A binder for this site on adenylyl-sulfate kinase from Paenibacillaceae faces a problem of mixed chemistry. Lysine, arginine and aspartate side chains lie among nonpolar ones, and much of the surface consists of loops with exposed backbone. Covering the nonpolar groups therefore also takes water away from polar ones, which then need new partners. In what follows, the structures and every change in binding come from computation, not experiment.

Target sequence: MIQARTPLLRRDKEQLNEHTAAVIWLTGLPGAGKSTLAIELEHILHEQGIRTALLDGDVLRQGLNCDLGFTAEARAENIRRTAEAARLLANAGVVTICALISPYEADRQQAREIIGPIPFCEVYVDCDLDICESRDPKGMYRKARSGDIPDFTGVSAPYEVPAHPELRIATGHKDVKQSVDELLSGLSALQLIRNVRLDNVHH

Starting minibinder, 83 residues: MSLVELVSRYTDAELEERARQVPPEELRRLARRAEEEPPQIARTLDGDPVAVMLVEDDDGRRYAVVFDVIDDEPAPAGVIPLR

Predicted starting complex, target first:
Amino acid sequence: MIQARTPLLRRDKEQLNEHTAAVIWLTGLPGAGKSTLAIELEHILHEQGIRTALLDGDVLRQGLNCDLGFTAEARAENIRRTAEAARLLANAGVVTICALISPYEADRQQAREIIGPIPFCEVYVDCDLDICESRDPKGMYRKARSGDIPDFTGVSAPYEVPAHPELRIATGHKDVKQSVDELLSGLSALQLIRNVRLDNVHH
Amino acid sequence: MSLVELVSRYTDAELEERARQVPPEELRRLARRAEEEPPQIARTLDGDPVAVMLVEDDDGRRYAVVFDVIDDEPAPAGVIPLR
């Protein structure tokens, strides 16, 4: 009898990598520090021997999502595609970090549903609007207040604060190192990424 | 000439200056129409990536509307009249 092979499972990849996979989803206002936190987190995990991927909204729009504009429908599709990509990467054993504004609770909930049984950590990168505006790198909030940018999140379009994020990182009064240390502590307390020992299975 | 090739002829500074020369209410109208158009990804003469959309106003005039995409938000970066 020829024994048919089945596709490998996420668990098989995790055993090979000697760590579990997860999706870490950073949400927050424009200018809250999501990309900076995501990049620093990825560097630290990489130094610990963890396989990572970073799905940054701007980078995604240069490739996978290059056809998506900025209507509400296009923003929702941006989130849906990102969640599907994250699911594939995490099922390949990769700790996947997503950095997108993702302003609507319904879209973040859809992302959770798409990602499914994979460990999922919603991180609310919490920076008050007035602080994000005062930082205003590249003058985005100023342009939004003058009306030069239509439907700018936090100014002329809503941002729905997560009701039940796994982690909340208040970045408004912290430097990058403090924010990253807090994020790492939170991920550790959740045991989101765990070591996996490679065992021989005789079955 | 494609929109991608057209945009590649301008530096970031040239695009920014063109955006500043547009009255704010006109820029807002063009930007809102651009929001409903499929973007193309282009690179400026400096090599920086931008989104560009073809927009037609009420008078039938056509424009290449250029956005920076910063933290997943569009920021108007230029308006190039076509024809």
């Amino acid at each position: 009898m020829i024994q048919a092979r089945t596709p490998l499972l996420r668990r098989d990849k995790e055993q090979l990598n000697e760590h579990t996979a997860a999706v870490i989803w950073l949400t927050g206002l424009p200018g809250a520090g999501k990309s900076t936190l995501a990049i620093e987190l990825e560097h630290i995990l990489h130094e610990q021997g963890i396989r990572t991927a970073l799905l940054d909204g701007d980078v995604l729009r240069q490739g996978l999502n290059c056809d998506l504009g900025f209507t509400a429908e296009a923003r929702a599709e941006n989130i849906r595609r990102t969640a599907e990509a994250a699911r594939l990467l995490a099922n390949a054993g990769v700790v996947t970090i997503c950095a997108l504004i993702s302003p609507y609770e319904a879209d973040r909930q859809q992302a959770r549903e798409i990602i499914g049984p994979i460990p999922f950590c919603e991180v609310y990168v919490d920076c008050d609007l007035d602080i994000c505006e005062s930082r205003d790198p590249k003058g985005m909030y100023r342009k939004a207040r003058s009306g030069d940018i239509p439907d700018f999140t936090g100014v002329s379009a809503p941002y729905e604060v997560p009701a039940h994020p796994e982690l909340r990182i208040a970045t408004g009064h912290k430097d990058v190192k403090q924010s990253v240390d807090e994020l790492l502590s939170g991920l550790s307390a959740l045991q989101l990424i765990r070591n996996v020992r490679l065992d021989n299975v005789h079955h | 000439m494609s929109l991608v090739e057209l945009v590649s002829r301008y530096t970031d500074a040239e695009l920014e200056e063109r955006a500043r020369q547009v009255p704010p209410e006109e820029l807002r109208r063009l930007a809102r129409r651009a929001e409903e158009e499929p973007p193309q990804i282009a690179r400026t003469l400096d090599g920086d990536p931008v989104a560009v959309m073809l927009v037609e106003d009420d008078d039938g005039r056509r424009y290449a509307v250029v956005f920076d995409v910063i933290d997943d938000e569009p920021a108007p970066a230029g308006v190039i009249p076509l024809r």

In the starting complex, the binder presents the loop between strands 3 and 4 to the target's Lys34, Asp58 and Arg61, while its helix 3 lies against the target's Pro150. Each mutation is made in the running best, initially this starting binder, and judged against it.

Ile41Val, in strand 1, is predicted to improve binding. Valine keeps the branched shape of isoleucine with one carbon fewer, and it rests against the same target residues, Gln62 and Cys66. Elsewhere, binder Arg28 and Glu73 gain hydrogen bonds to the backbone of target Ser146 and Thr153, respectively. The smaller side chain may let the binder settle differently, although the local contacts do not explain the gain. This design becomes the running best.

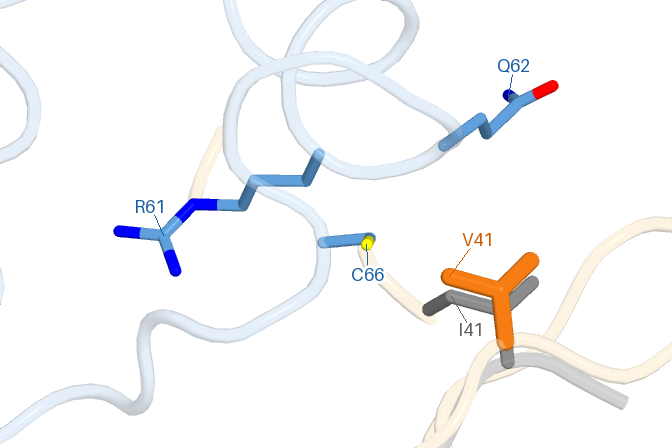
Ile41Val beside target Arg61, Gln62 and Cys66, with the old side chain in gray, the new one in orange and target residues in blue. The close-ups each come from a single predicted structure, whose polar contacts are dashed; some don't hold up in repeat predictions, and the text doesn't count them.

Arg28Asn, in helix 3, leaves predicted binding about the same. Arginine hydrogen-bonds to the backbone of target Ser146 and Gly147 and forms a salt bridge with Asp148, whereas the shorter asparagine keeps only the hydrogen bond to Gly147. The salt bridge seems to add little, as is common for ion pairs that compete with water. Arg28 is retained.

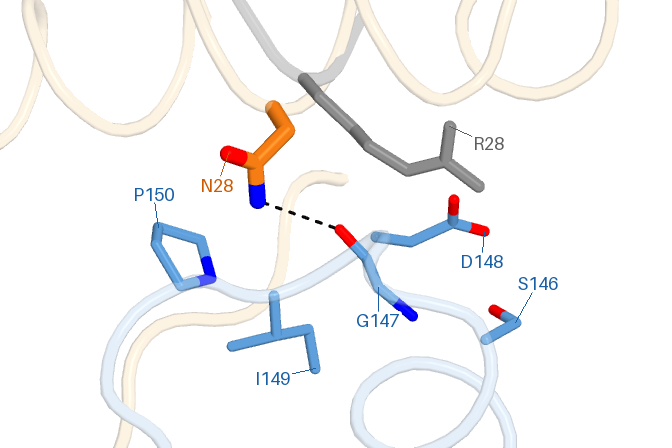
Arg28Asn and the target segment from Ser146 to Pro150.

With Pro74Leu, in strand 4, the design is a poorer predicted binder. Proline lies against the ring of target Phe70, but the leucine variant cannot be placed reliably, so its contacts are unknown. Proline may matter both as a compact nonpolar surface and as a restraint on the backbone just after the loop. The mutation is dropped.

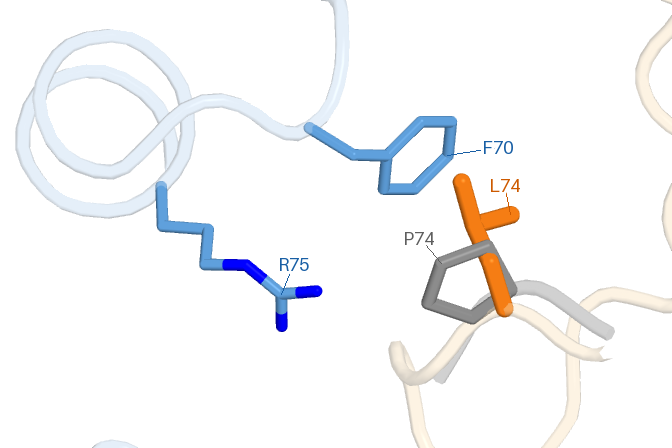
Pro74Leu near target Phe70 and Arg75.

Val69Arg, in strand 3, is predicted to impair binding severely. Valine is another of the binder residues that touch target Phe70, and with arginine in its place the model finds no convincing arrangement of the complex. A long, charged side chain is plausibly a poor substitute for a small nonpolar one here, especially with target Arg61 nearby. Val69 stays.

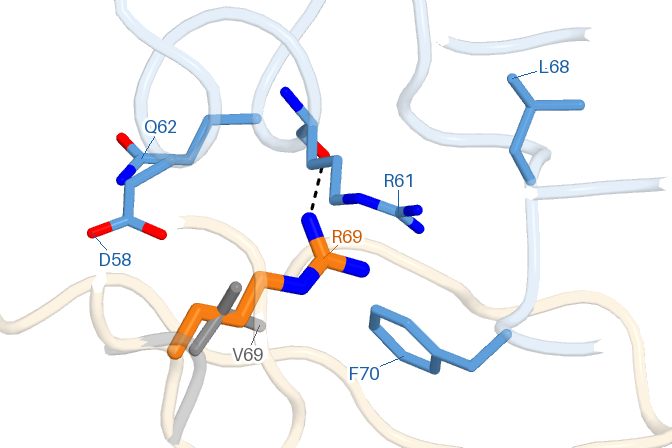
Val69Arg among target Asp58, Arg61, Gln62, Leu68 and Phe70.

Ala31Val, in helix 3, makes the design more likely to bind, by the model. In the running best, alanine has no consistent contact with the target, whereas valine reaches target Pro150. A proline ring offers a small hydrocarbon surface, and the two added methyl groups probably cover it without burying any polar group of their own. Val31 joins Val41 in the running best.

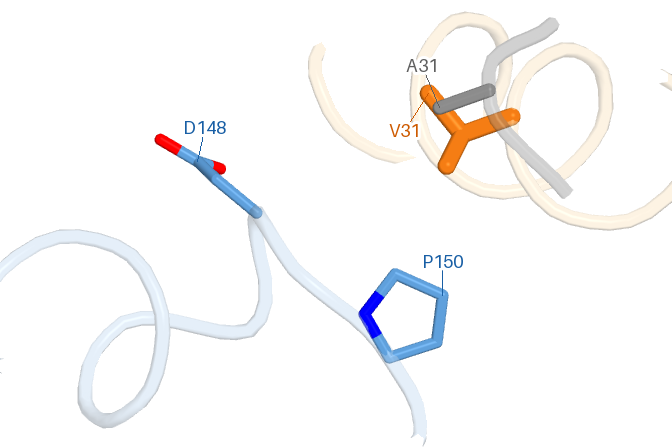
Ala31Val beside target Asp148 and Pro150.

Pro38Asn, in the loop before strand 1, gives a poorer predicted binder. Both residues merely graze target Asp67. Farther off, binder Glu35 gains contact with target Phe70, and binder Asp72 shifts away from target Asp58 and Ile101 to hydrogen-bond with Asn78. These mixed changes offer no clear explanation, though losing proline may loosen the loop. The running best is unchanged.

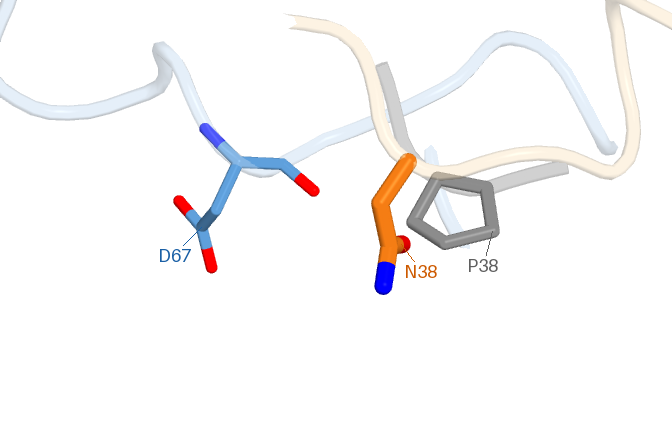
Pro38Asn next to target Asp67.

Arg28Met, in helix 3, is predicted to impair binding. In the current running best, arginine only brushes target Ser146 and Gly147; methionine lies against target Pro150 instead. Other contacts shift too, with binder Asp71 replacing Asp72 against target Ile101. Since asparagine is tolerated, position 28 may prefer a polar group beside the exposed target backbone, and the added nonpolar contact evidently does not compensate. Methionine is not kept.

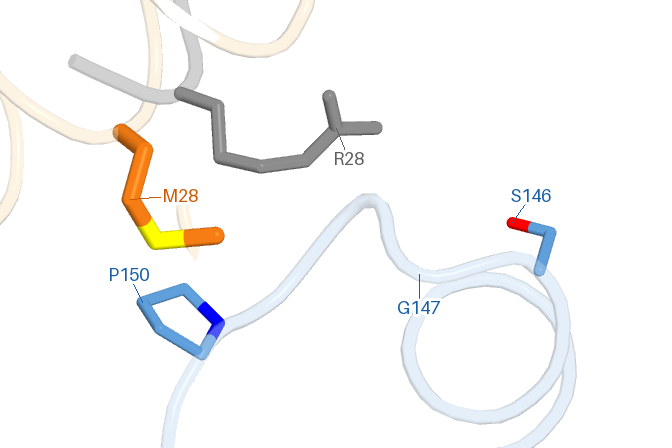
Arg28Met with target Ser146, Gly147 and Pro150.

Val41Gln, in strand 1, makes no appreciable difference to predicted binding. Glutamine still touches target Cys66 and adds a hydrogen bond to its backbone, but gives up valine's contact with target Gln62. The new bond may only repay the lost contact and the cost of removing water from an amide. The running best keeps Val41.

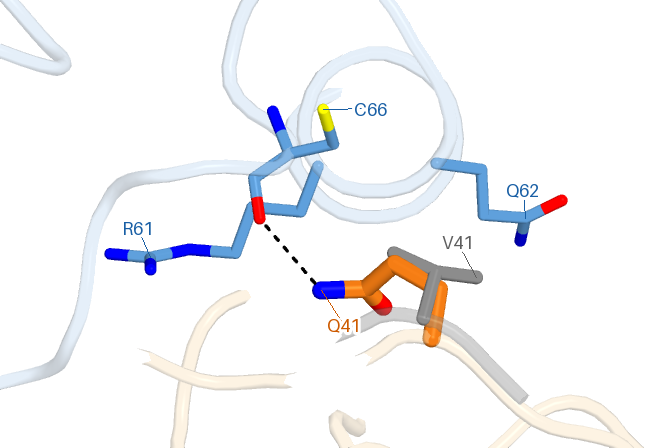
Val41Gln beside target Arg61, Gln62 and Cys66.

With Arg28Lys, in helix 3, the design is about as likely to bind as before, by the model. Lysine hydrogen-bonds to the backbone of target Ser146 and lies against Gly147, where arginine makes only glancing contact. Arginine, asparagine and lysine thus serve about equally, which suggests that polarity matters more here than any particular bond. Arginine remains in place.

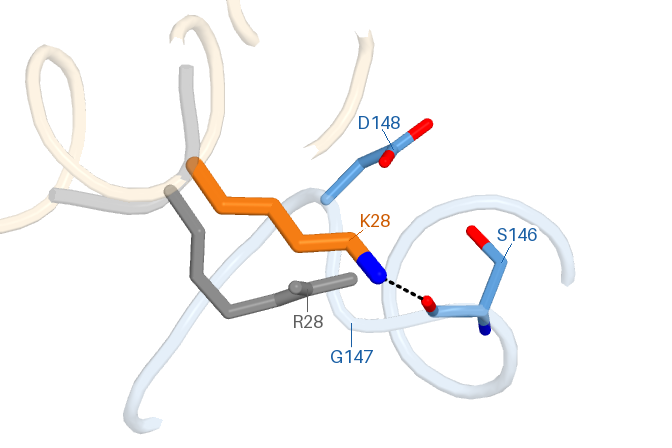
Arg28Lys near target Ser146, Gly147 and Asp148.

Pro49Gln, in strand 2, yields a poorer predicted binder. Proline rests against target Gln62, and glutamine preserves that contact while adding a hydrogen bond to the same residue. The contacts alone do not account for the loss. A bond between two flexible amides may be worth less than the backbone restraint that proline supplies. Pro49 is kept.

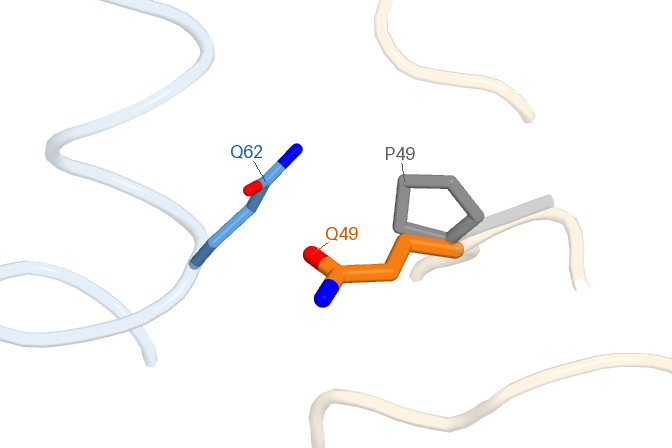
Pro49Gln next to target Gln62.

Pro39His, in the loop before strand 1, is predicted to impair binding. Proline fits along the target loop formed by Asp67, Leu68 and Gly69. No dependable placement emerges for the histidine variant, so it is only an inference that the larger ring or the freer backbone spoils this fit. The design is set aside.

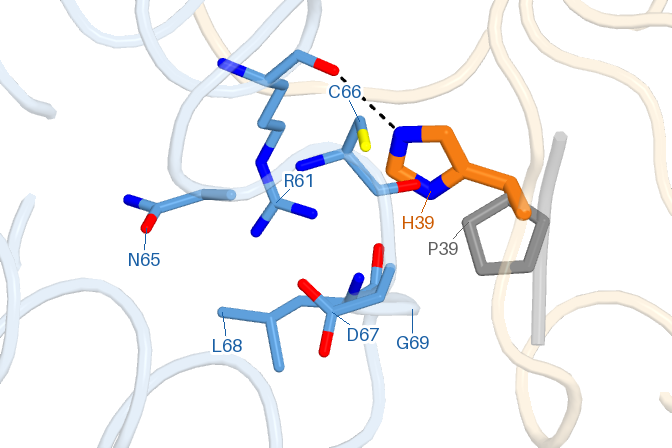
Pro39His with target Arg61 and the stretch from Asn65 to Gly69.

Pro39Lys, at the same loop position, leaves the design less likely to bind, by the model. Lysine touches target Cys66, Asp67 and Leu68 and hydrogen-bonds to the Leu68 backbone, but it loses Gly69 and brings a positive charge close to target Arg61. Repulsion may contribute, although the histidine result points to a shared cause in the loss of proline's shape and rigidity. Pro39 stays.

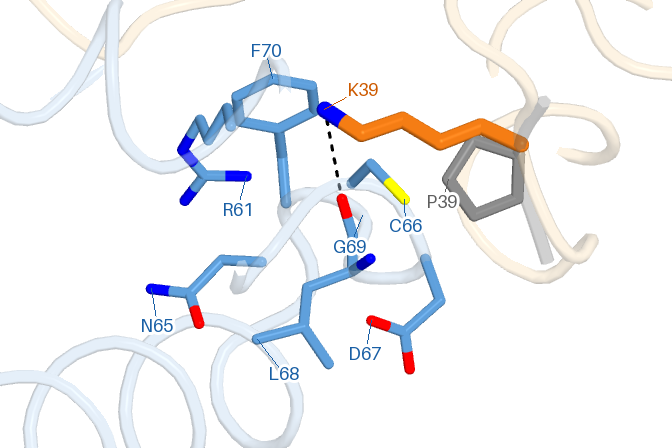
Pro39Lys with target Arg61 and the stretch from Asn65 to Phe70.

Pro38Trp, one residue earlier in that loop, produces a much poorer predicted binder. Proline has only marginal contact with target Asp67, and the tryptophan complex is too uncertain to interpret. Both a small polar replacement and a large aromatic one are disfavored, which suggests that Pro38 shapes the loop, with bulk perhaps adding a further penalty. The mutation is discarded.

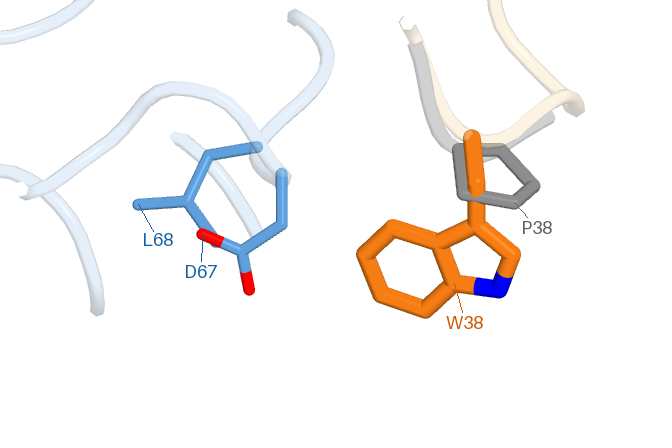
Pro38Trp near target Asp67 and Leu68.

Val69Lys, in strand 3, is predicted to impair binding. Lysine gives up valine's contact with target Phe70 and instead lies along target Arg61, hydrogen-bonding to its backbone. The penalty is smaller than with arginine, but both results fit a preference for a compact nonpolar side chain against the aromatic ring. Valine is retained.

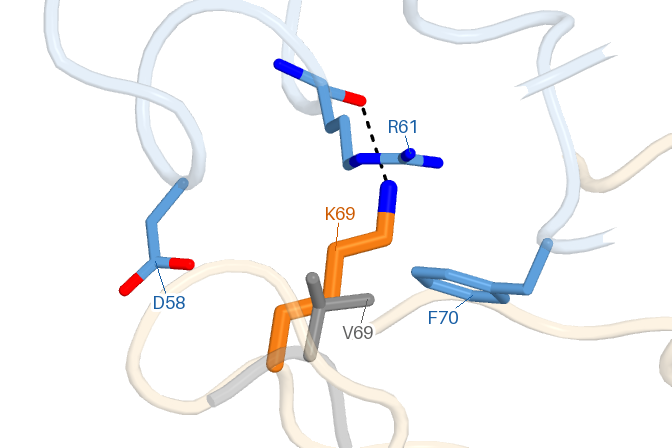
Val69Lys among target Asp58, Arg61 and Phe70.

With Asp72Pro, in the loop between strands 3 and 4, the design is far less likely to bind, by the model. Aspartate forms a salt bridge with target Arg61, touches Ile101 and hydrogen-bonds through its own backbone to target Asp58. The variant has no well-defined position on the target. Proline lacks both the charge and the backbone NH, and it may also distort the turn. Asp72 stays.

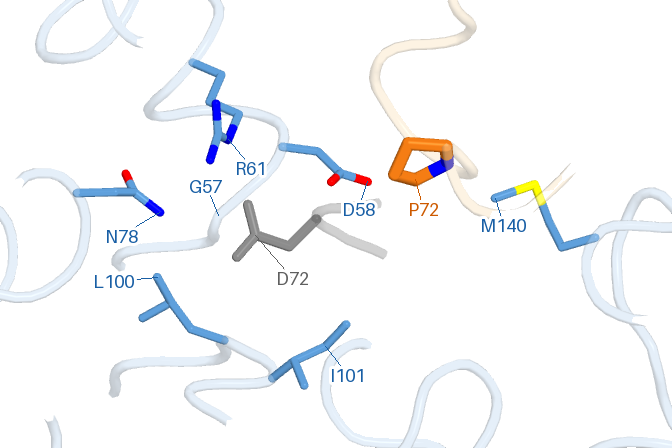
Asp72Pro, overlaid on the earlier design's pose, with target Asp58, Arg61, Asn78 and Ile101.

Asp72Arg, at the same position, is predicted to impair binding greatly. Aspartate sits near the like charge of target Asp58, which a positive residue could in principle complement, but reversal also removes the partner of target Arg61. The model gives no trustworthy contacts for arginine. Taken with the proline result, this suggests that a small acid is worth keeping despite its acidic neighbor. The running best stands.

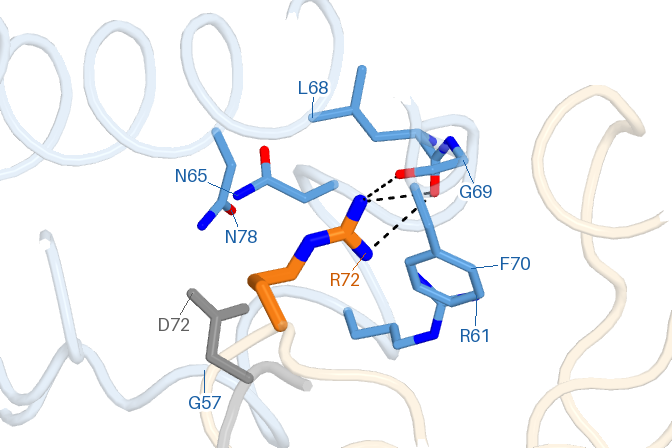
Asp72Arg near target Arg61, Leu68, Phe70 and Asn78.

Asp71Tyr, in the same loop, makes a poorer predicted binder. Aspartate forms a salt bridge with target Lys34 and hydrogen-bonds to the backbone of target Gly31, while its own backbone bonds to target Asp58. Tyrosine keeps the contact with target Pro30 and leans on Gly31 and Met140, but makes none of these polar interactions. Added surface apparently cannot replace a well-placed carboxylate, and Asp71 is kept.

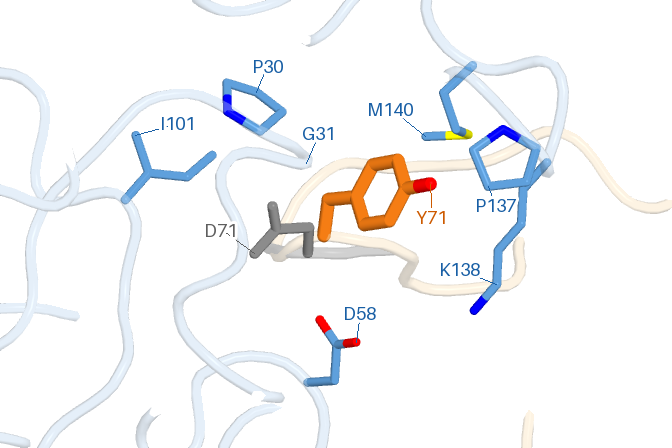
Asp71Tyr among target Pro30, Gly31, Asp58 and Met140.

Glu35Met, in helix 3, is predicted to improve binding greatly. Glutamate touches target Pro150 but holds its negative charge near target Asp151. Methionine removes that charge and spans target Pro150 and Phe70, and binder Asp72 gains a backbone hydrogen bond to target Arg75. Relief of repulsion and better nonpolar packing probably both contribute, though this mutation cannot separate them. Met35 is carried into the running best.

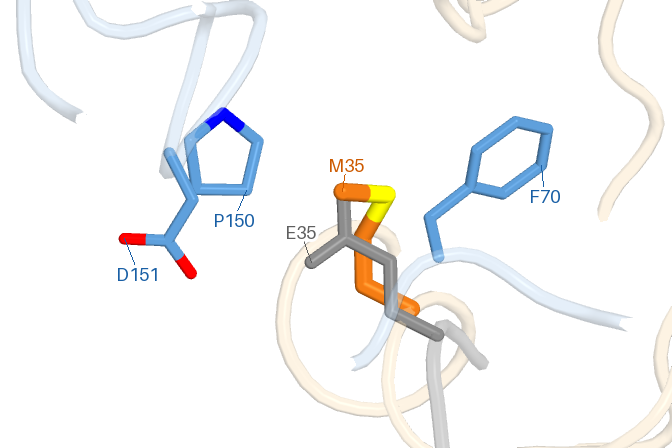
Glu35Met with target Phe70, Pro150 and Asp151.

The best design overall combines Ile41Val, Ala31Val and Glu35Met. It is a far better predicted binder than the starting design, and its interface is modelled with confidence.

Final sequence: MSLVELVSRYTDAELEERARQVPPEELRRLVRRAMEEPPQVARTLDGDPVAVMLVEDDDGRRYAVVFDVIDDEPAPAGVIPLR

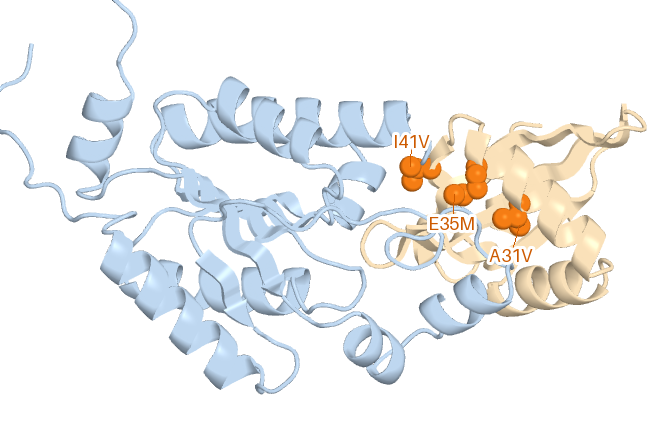
The whole final complex, with the target in pale blue, the binder in pale orange and the side chains that differ from the start as orange spheres.

For this target, the predictions favor acidic residues at the charged center and nonpolar residues around it. Binder Asp71 and Asp72 pair with target Lys34 and Arg61, and every replacement tried is disfavored. Binder Glu73 pairs with target Arg75, although its importance is untested. Target Phe70 and Pro150 are best met by nonpolar side chains: on the binder, compact Val69 and Pro74 against the phenylalanine, Val31 against the proline, and the longer Met35 reaching both.

Around the rim, the predictions favor proline at binder positions 38, 39 and 49, valine or glutamine at 41, and a polar residue at 28. They argue against a long positive side chain at 69, an acid at 35 beside target Asp151, and giving up the carboxylates at 71 and 72. They also caution against trading a proline for an extra hydrogen bond, since at positions 39 and 49 that exchange lowers predicted binding.